The target was a DUF995 domain-containing protein from Legionella.

Target sequence: MAFLKRMILILLFPIGSVNSAHYLTTSEIKTLLSGHSSVFFGNHGGVKFTGYGCWNKNGSIYGYTYILGKKRNWTGTWYIKNNQYCRTLNAYGKSQFRCLRVQQINTNTIRFIKSDGSISSTSKLQ

Starting binder: MIKDGKYILIDKEIFESIGGDFDELLKAIKEFGLKPSAYYNFDDNVIELDYTYEEFKELVKNNKEELIKAIDNGLEIKLTKIK

Backbone model:
């Protein structure tokens, strides 16, 4: 009698998908940002920054960033398209355009995610 | 070291070649009347922050470790002749 049929074919189910990112849709991003402000922070190449920004309902934005002992004021425009937050910031005589995906971390905290998956900044909505 | 009417960029290699020593950098800035700037590029987000000597001295005093890390990750110190 041969009972050697117990081959454990283990399909590896990844147990504990520790970080199932929830990327927000176009309408979710609009709802969270339009008419609201945030304090934000991040770290880029070892350089910490903090700041404040406002998303006006009319598609304008303004705010400031503290970085390396300087306060840097900026203005610009924003829109939401294809599940991305897109904005143009005017600083130092140049316009800087970027589109970012948005993750919600908790009720009042979101992350802006670059195309390579790295974090651009974290915002605490107010 | 500074070209006529121009500037020097101090990257990681140059900073390390002068011993990683902000005190020597500050002495040179003051002695030669230079204007320091932090020049930093984050995926096409170029940041250039201008300092007076006293502001840069205060930056170094209060943020030394952060500034060293930033240089290691691509921040450059731009020294420009004022006149």
């Amino acid at each position: 009698m041969a009972f050697l049929k117990r081959m454990i074919l283990i399909l590896l189910f990844p147990i504990g998908s520790v970080n199932s990112a929830h990327y927000l849709t176009t309408s979710e991003i609009k709802t969270l940002l339009s008419g609201h402000s945030s304090v934000f922070f991040g770290n880029h190449g070892g350089v910490k920054f903090t700041g404040y920004g406002c998303w006006n309902k009319n598609g304008s934005i303004y705010g400031y960033t503290y970085i390396l002992g300087k306060k840097r004021n900026w203005t610009g425009t924003w829109y939401i398209k294809n599940n991305q937050y897109c904005r143009t910031l005017n600083a130092y005589g140049k316009s800087q355009f970027r589109c970012l995906r948005v993750q919600q971390i908790n009720t009042n905290t979101i992350r802006f995610i670059k195309s390579d998956g790295s974090i651009s900044s974290t915002s605490k909505l107010q | 070291m500074i070209k006529d009417g121009k500037y020097i960029l101090i990257d990681k290699e140059i900073f390390e070649s002068i011993g990683g020593d902000f005190d020597e950098l500050l002495k040179a800035i003051k002695e030669f009347g230079l204007k320091p700037s932090a020049y930093y590029n984050f995926d096409d987000n170029v940041i250039e922050l201008d300092y007076t000597y006293e502001e840069f001295k205060e930056l170094v005093k209060n943020n030394k470790e952060e500034l060293i890390k930033a240089i290691d990750n691509g921040l450059e110190i731009k020294l420009t002749k004022i006149k």

All structures and changes in binding described here came from computation, not from measurement.

The first mutant of the binder carried N45D, V46L and Y51G, and the modelled interaction became far weaker. In the binder's third strand, N45 and V46 had only grazed the target, whereas Y51 had hydrogen-bonded to the backbone of target L68 and rested on K70. Losing that ring was the likeliest cause, but the mutant could not be placed reliably, so its contacts were unknown.

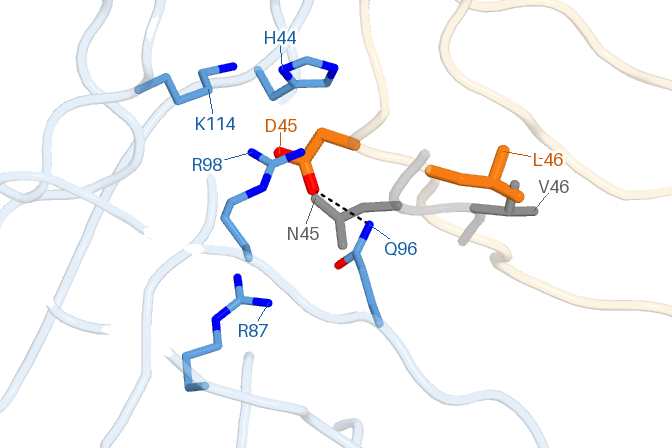
Binder replacements N45D and V46L near target Q96 and R98, with old side chains gray, new ones orange and target residues blue. Here and below, any dashes link polar atoms that lie close in one sampled model; the discussion ignores those that don't recur across predictions.

D43S, A70R and N73H also greatly weakened the modelled interaction, leaving no dependable pose. Binder loop residue D43 had formed a salt bridge with target K114, which serine could not supply. In the binder's third helix, A70 and N73 had sat by target G45, where larger side chains may have been crowded.

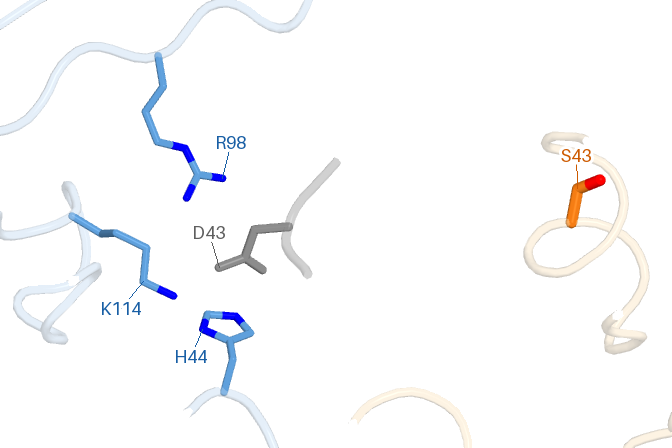
D43S laid onto the parent's pose, with target H44, R98 and K114.

With D43S, L49H and E66K, the modelled interaction was again much weaker and the placement uncertain. Besides removing the same salt bridge, this mutant put polar histidine where binder L49 had nestled against target I67, L68 and K70. It also reversed the charge of binder E66, which had hydrogen-bonded to the backbone of target K48.

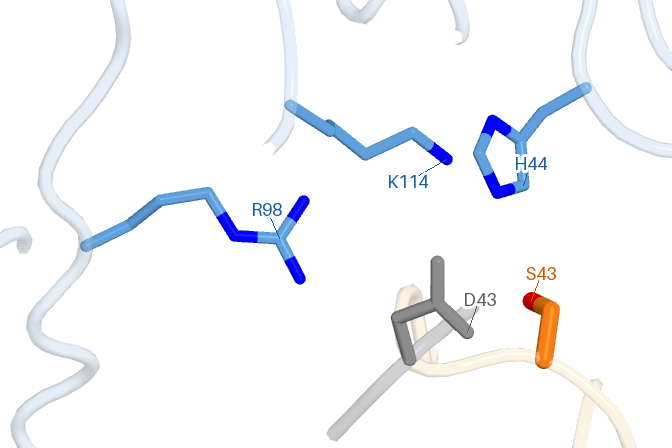
D43S superimposed on the parent's pose, beside target H44, R98 and K114.

Y40T, L59I and E66V produced a large drop in modelled strength, with no trustworthy structure. Y40, in the binder's second strand, had covered target V47 and reached the H44 backbone, while binder L59 had leaned on target L68. Threonine was probably too short to substitute, and β-branched residues at 59 and 66 may have strained the helix.

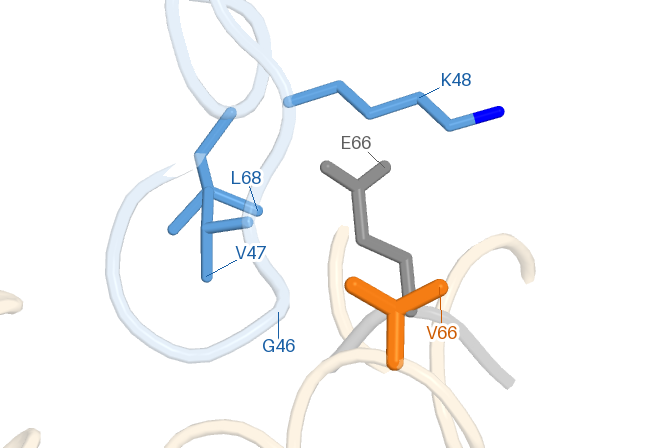
E66V with target G46, V47, K48 and L68.

Next came Y51A, E66Y and K69Q, which left the modelled interaction far weaker than that of the parent sequence. No new contacts could be assigned. Binder K69 had merely brushed target G45 and G46, so the more plausible causes were the missing Y51 ring and the added bulk beside target K48.

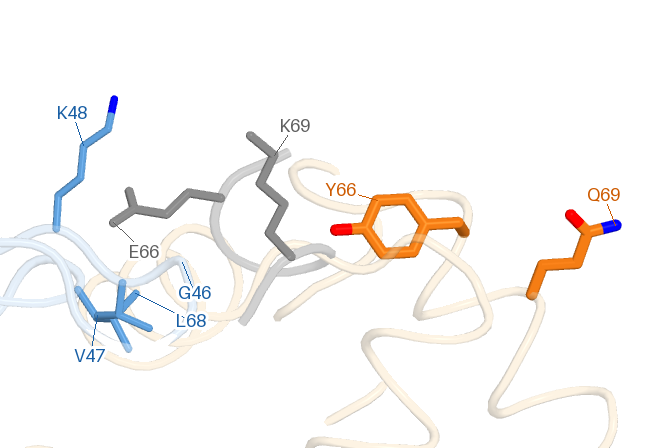
E66Y and K69Q laid onto the parent's pose, near target G46, V47 and K48.

The modelled interaction of the I47A, L49I and L59P mutant was much weaker too. All three binder positions had faced the hydrophobic pair of target I67 and L68, although I47 made only light contact. Proline lacks the backbone NH that a helix needs and may have distorted this surface, but the pose was too uncertain to tell.

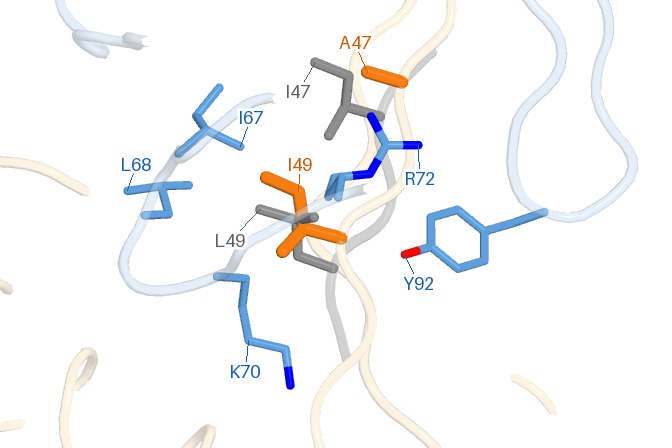
L49I and I47A beside target I67, L68, K70 and R72.

Combining F42Y, E55K and E66K sharply weakened the modelled interaction and left the complex poorly defined. Binder F42 had lain against target H44 and V47, and binder E55 had formed a salt bridge with target K70. The new lysines would have faced target K70 and K48, making repulsion a reasonable explanation.

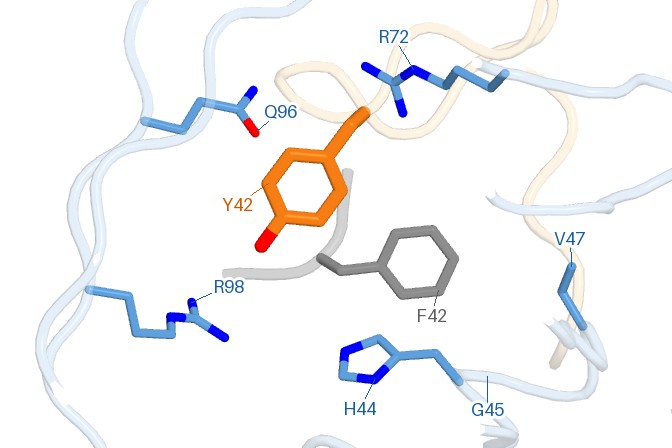
F42Y laid onto the parent's pose, with target H44, G45 and V47.

E55R, K69M and N73W likewise gave a far weaker modelled interaction, without a usable pose. Arginine again set a positive charge opposite target K70. Tryptophan may also have been too large for the spot where binder N73 had hydrogen-bonded to the backbone of target G45.

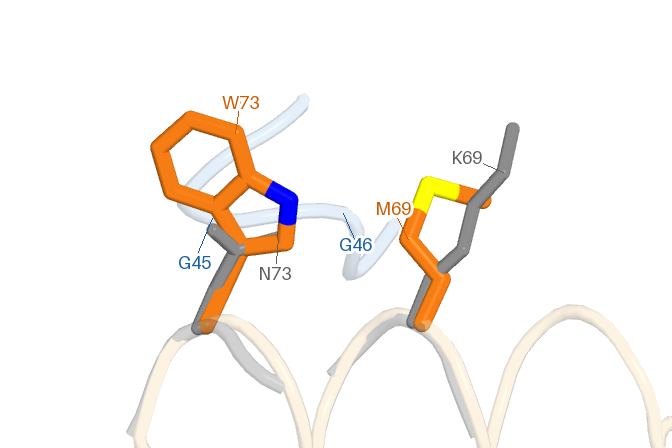
N73W and K69M overlaid on the parent's pose, next to target G45 and G46.

With G5S, N45S and K64G, the modelled interaction was essentially unchanged, and the parent sequence was kept. Binder positions 5 and 64 had no persistent contact with the target before or after. Serine at 45 gave up a faint contact with target Q96 and R98, which had apparently contributed little.

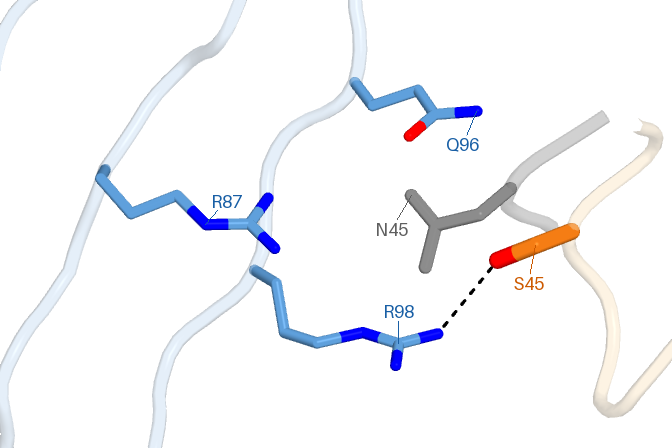
N45S near target R87, Q96 and R98.

E48M, K69N and A70V made the modelled interaction weaker, though less drastically than the earlier losses. Binder E48 had only skimmed target Y92, and binder K69 and A70 the stretch from target G45 to V47. These marginal contacts did not explain the result, and the mutant yielded no reliable structure.

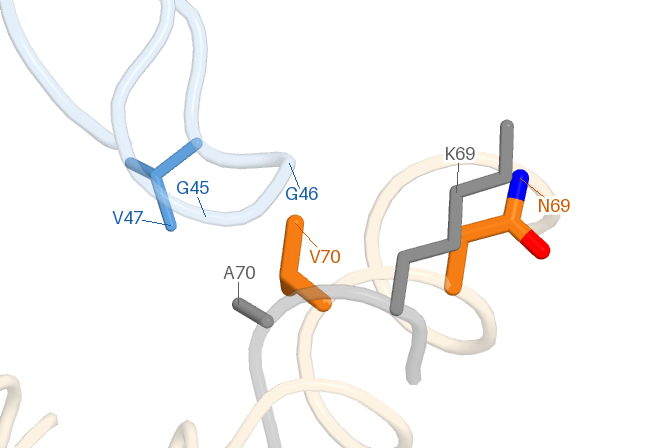
A70V and K69N with target G45, G46 and V47.

For F42T, E66Q and N73L, modelled strength fell steeply and the binder's position became uncertain. Threonine could hardly have covered target H44 and V47 as the F42 ring had. The binder's hydrogen bonds to the backbone of target K48 and G45 were also at stake, so the blame could not be divided.

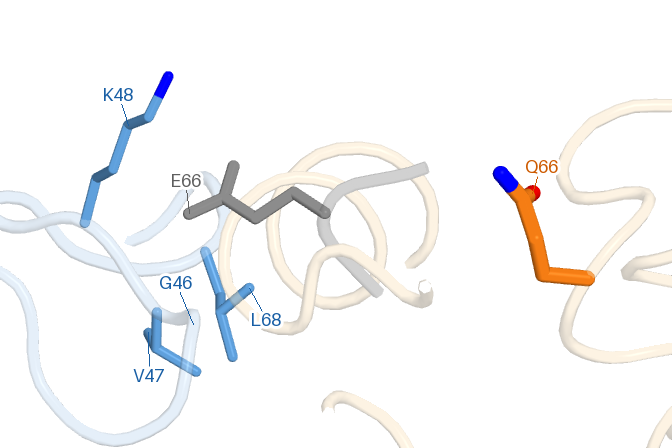
E66Q laid onto the parent's pose, near target V47, K48 and L68.

Y40F, N45W and Y51M weakened the modelled interaction greatly. Phenylalanine and methionine kept hydrophobic bulk but lacked the tyrosine hydroxyls suited to bonding with the backbone of target H44 and L68. That suggested bulk alone was insufficient, although without a credible pose a clash from the new tryptophan remained possible.

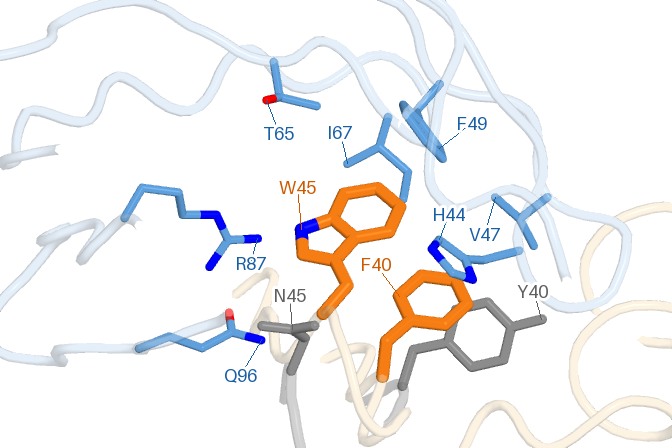
Y40F and N45W among target H44, V47, F49, I67 and Q96.

The mutant bearing L49S, Y51D and K69L had a much weaker modelled interaction and no settled placement. Binder L49 and Y51 had together covered target I67, L68 and K70. Small polar side chains probably left that patch exposed, whatever attraction aspartate offered the lysine.

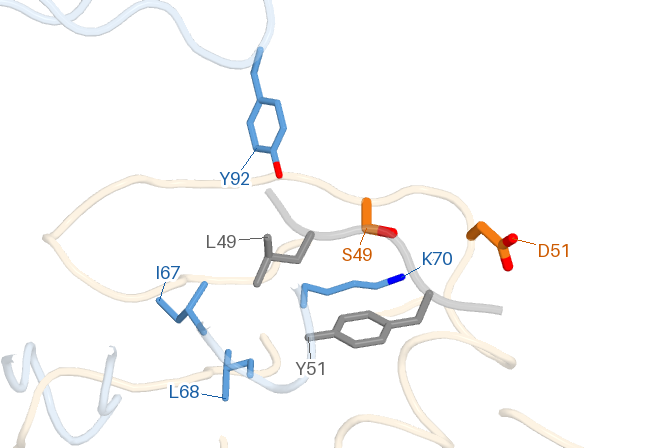
L49S and Y51D superimposed on the parent's pose, with target I67, L68 and K70.

After F42Y, I47K and L75F, the modelled interaction was far weaker, so the starting binder remained the parent sequence. Binder I47 had lightly touched target I67 and R72, an unpromising setting for lysine. The larger residues at 42 and 75 may have crowded target V47, but no dependable structure was available to check.

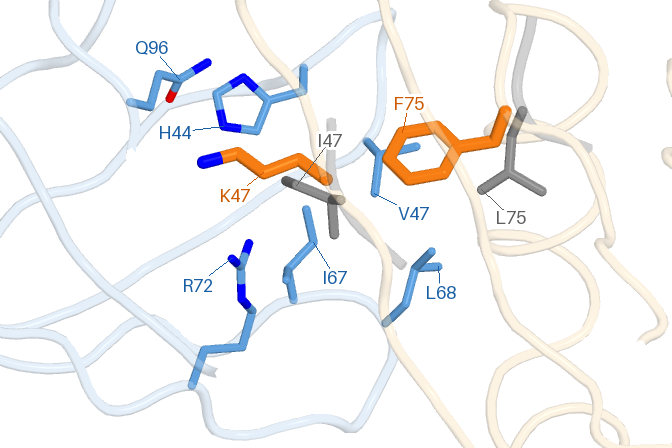
I47K and L75F near target V47, I67, L68 and R72.

V46I, K69N and N73S made the modelled interaction stronger, and this mutant became the parent sequence. Where binder K69 had only brushed the target's glycine loop, N69 rested on G46 and hydrogen-bonded to its backbone. Binder S73 let go of target G45, and binder I46 stayed peripheral, just reaching target R72. Elsewhere, binder F42 gained packing against target F49 and I67, and binder D43 against target H44. Moving the hydrogen bond a turn along the helix may have let the binder settle more closely. However, K69N had also appeared in a weaker mutant, so it could not take the credit alone.

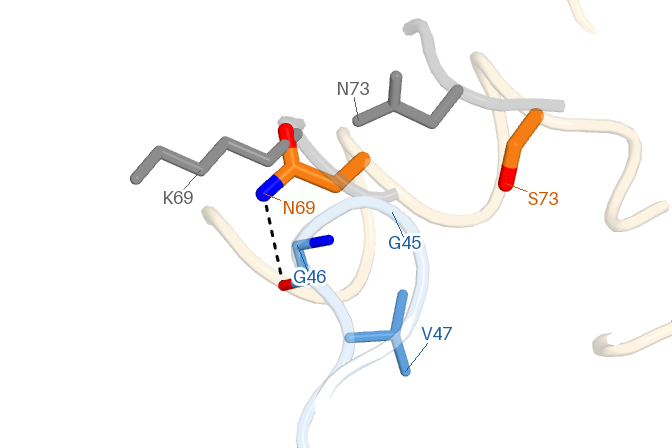
K69N and N73S with target G45, G46 and V47.

On that background, I14T, N63E and E66S gave a far stronger modelled interaction, and all three were kept. Binder N63 had made no lasting contact, but E63 lay against target L68 and hydrogen-bonded to the G69 backbone, presumably helped by its longer reach. Binder E66 had only packed against target K48 in this parent sequence, whereas S66 bonded to the K48 backbone and touched V47. A small hydroxyl side chain may have suited this close approach better than the lysine, valine, tyrosine or glutamine tried earlier. Position 14, in the binder's first helix, stayed out of the interface. Binder E48 also gained a backbone hydrogen bond to target R72, while binder N45 and L49 lost packing against target Q96 and I67, respectively.

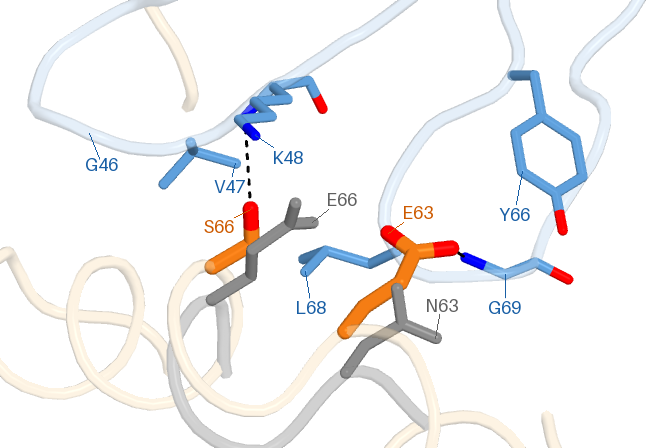
E66S and N63E beside target V47, K48, L68 and G69.

This was the best design overall, carrying I14T, V46I, N63E, E66S, K69N and N73S. Its interface was confidently predicted, and its modelled interaction was far stronger than the starting binder's.

Final binder: MIKDGKYILIDKETFESIGGDFDELLKAIKEFGLKPSAYYNFDDNIIELDYTYEEFKELVKNEKESLINAIDSGLEIKLTKIK

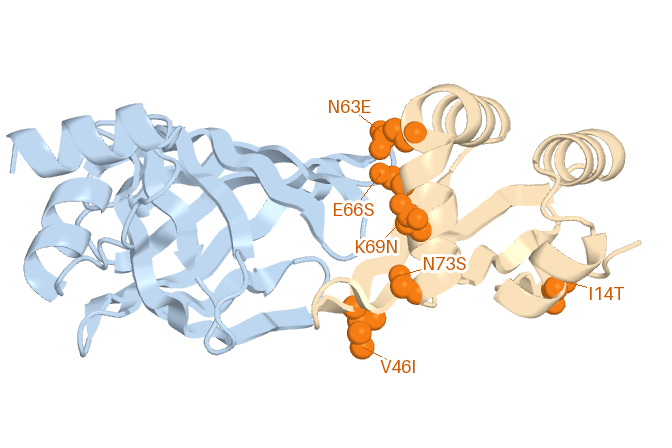
The whole final complex, with the target pale blue, the binder pale orange and side chains that differ from the start as orange spheres.

Taken together, the predictions favored a binder that covered the target's hydrophobic V47, F49, I67 and L68, using aromatic rings at binder positions 40, 42 and 51 and aliphatic side chains at 47, 49 and 59. Alongside that patch, binder strand residues E48 and D50 made backbone hydrogen bonds to target R72 and K70. The target's basic residues called for acidic partners, with binder D43 facing target R98 and K114, D44 facing R98, and E55 facing K70. Its exposed backbone suited polar side chains of matching reach: binder Y51, E63, S66 and N69 bonded to target L68, G69, K48 and G46, respectively.

The predictions disfavored mutants with positive charge at binder positions 47, 55 or 66, no acid at 43, small or polar substitutes for the central rings and L49, proline in the contact helix, or bulk at 73. Because replacements always came in groups, each of these preferences remained an inference about its position.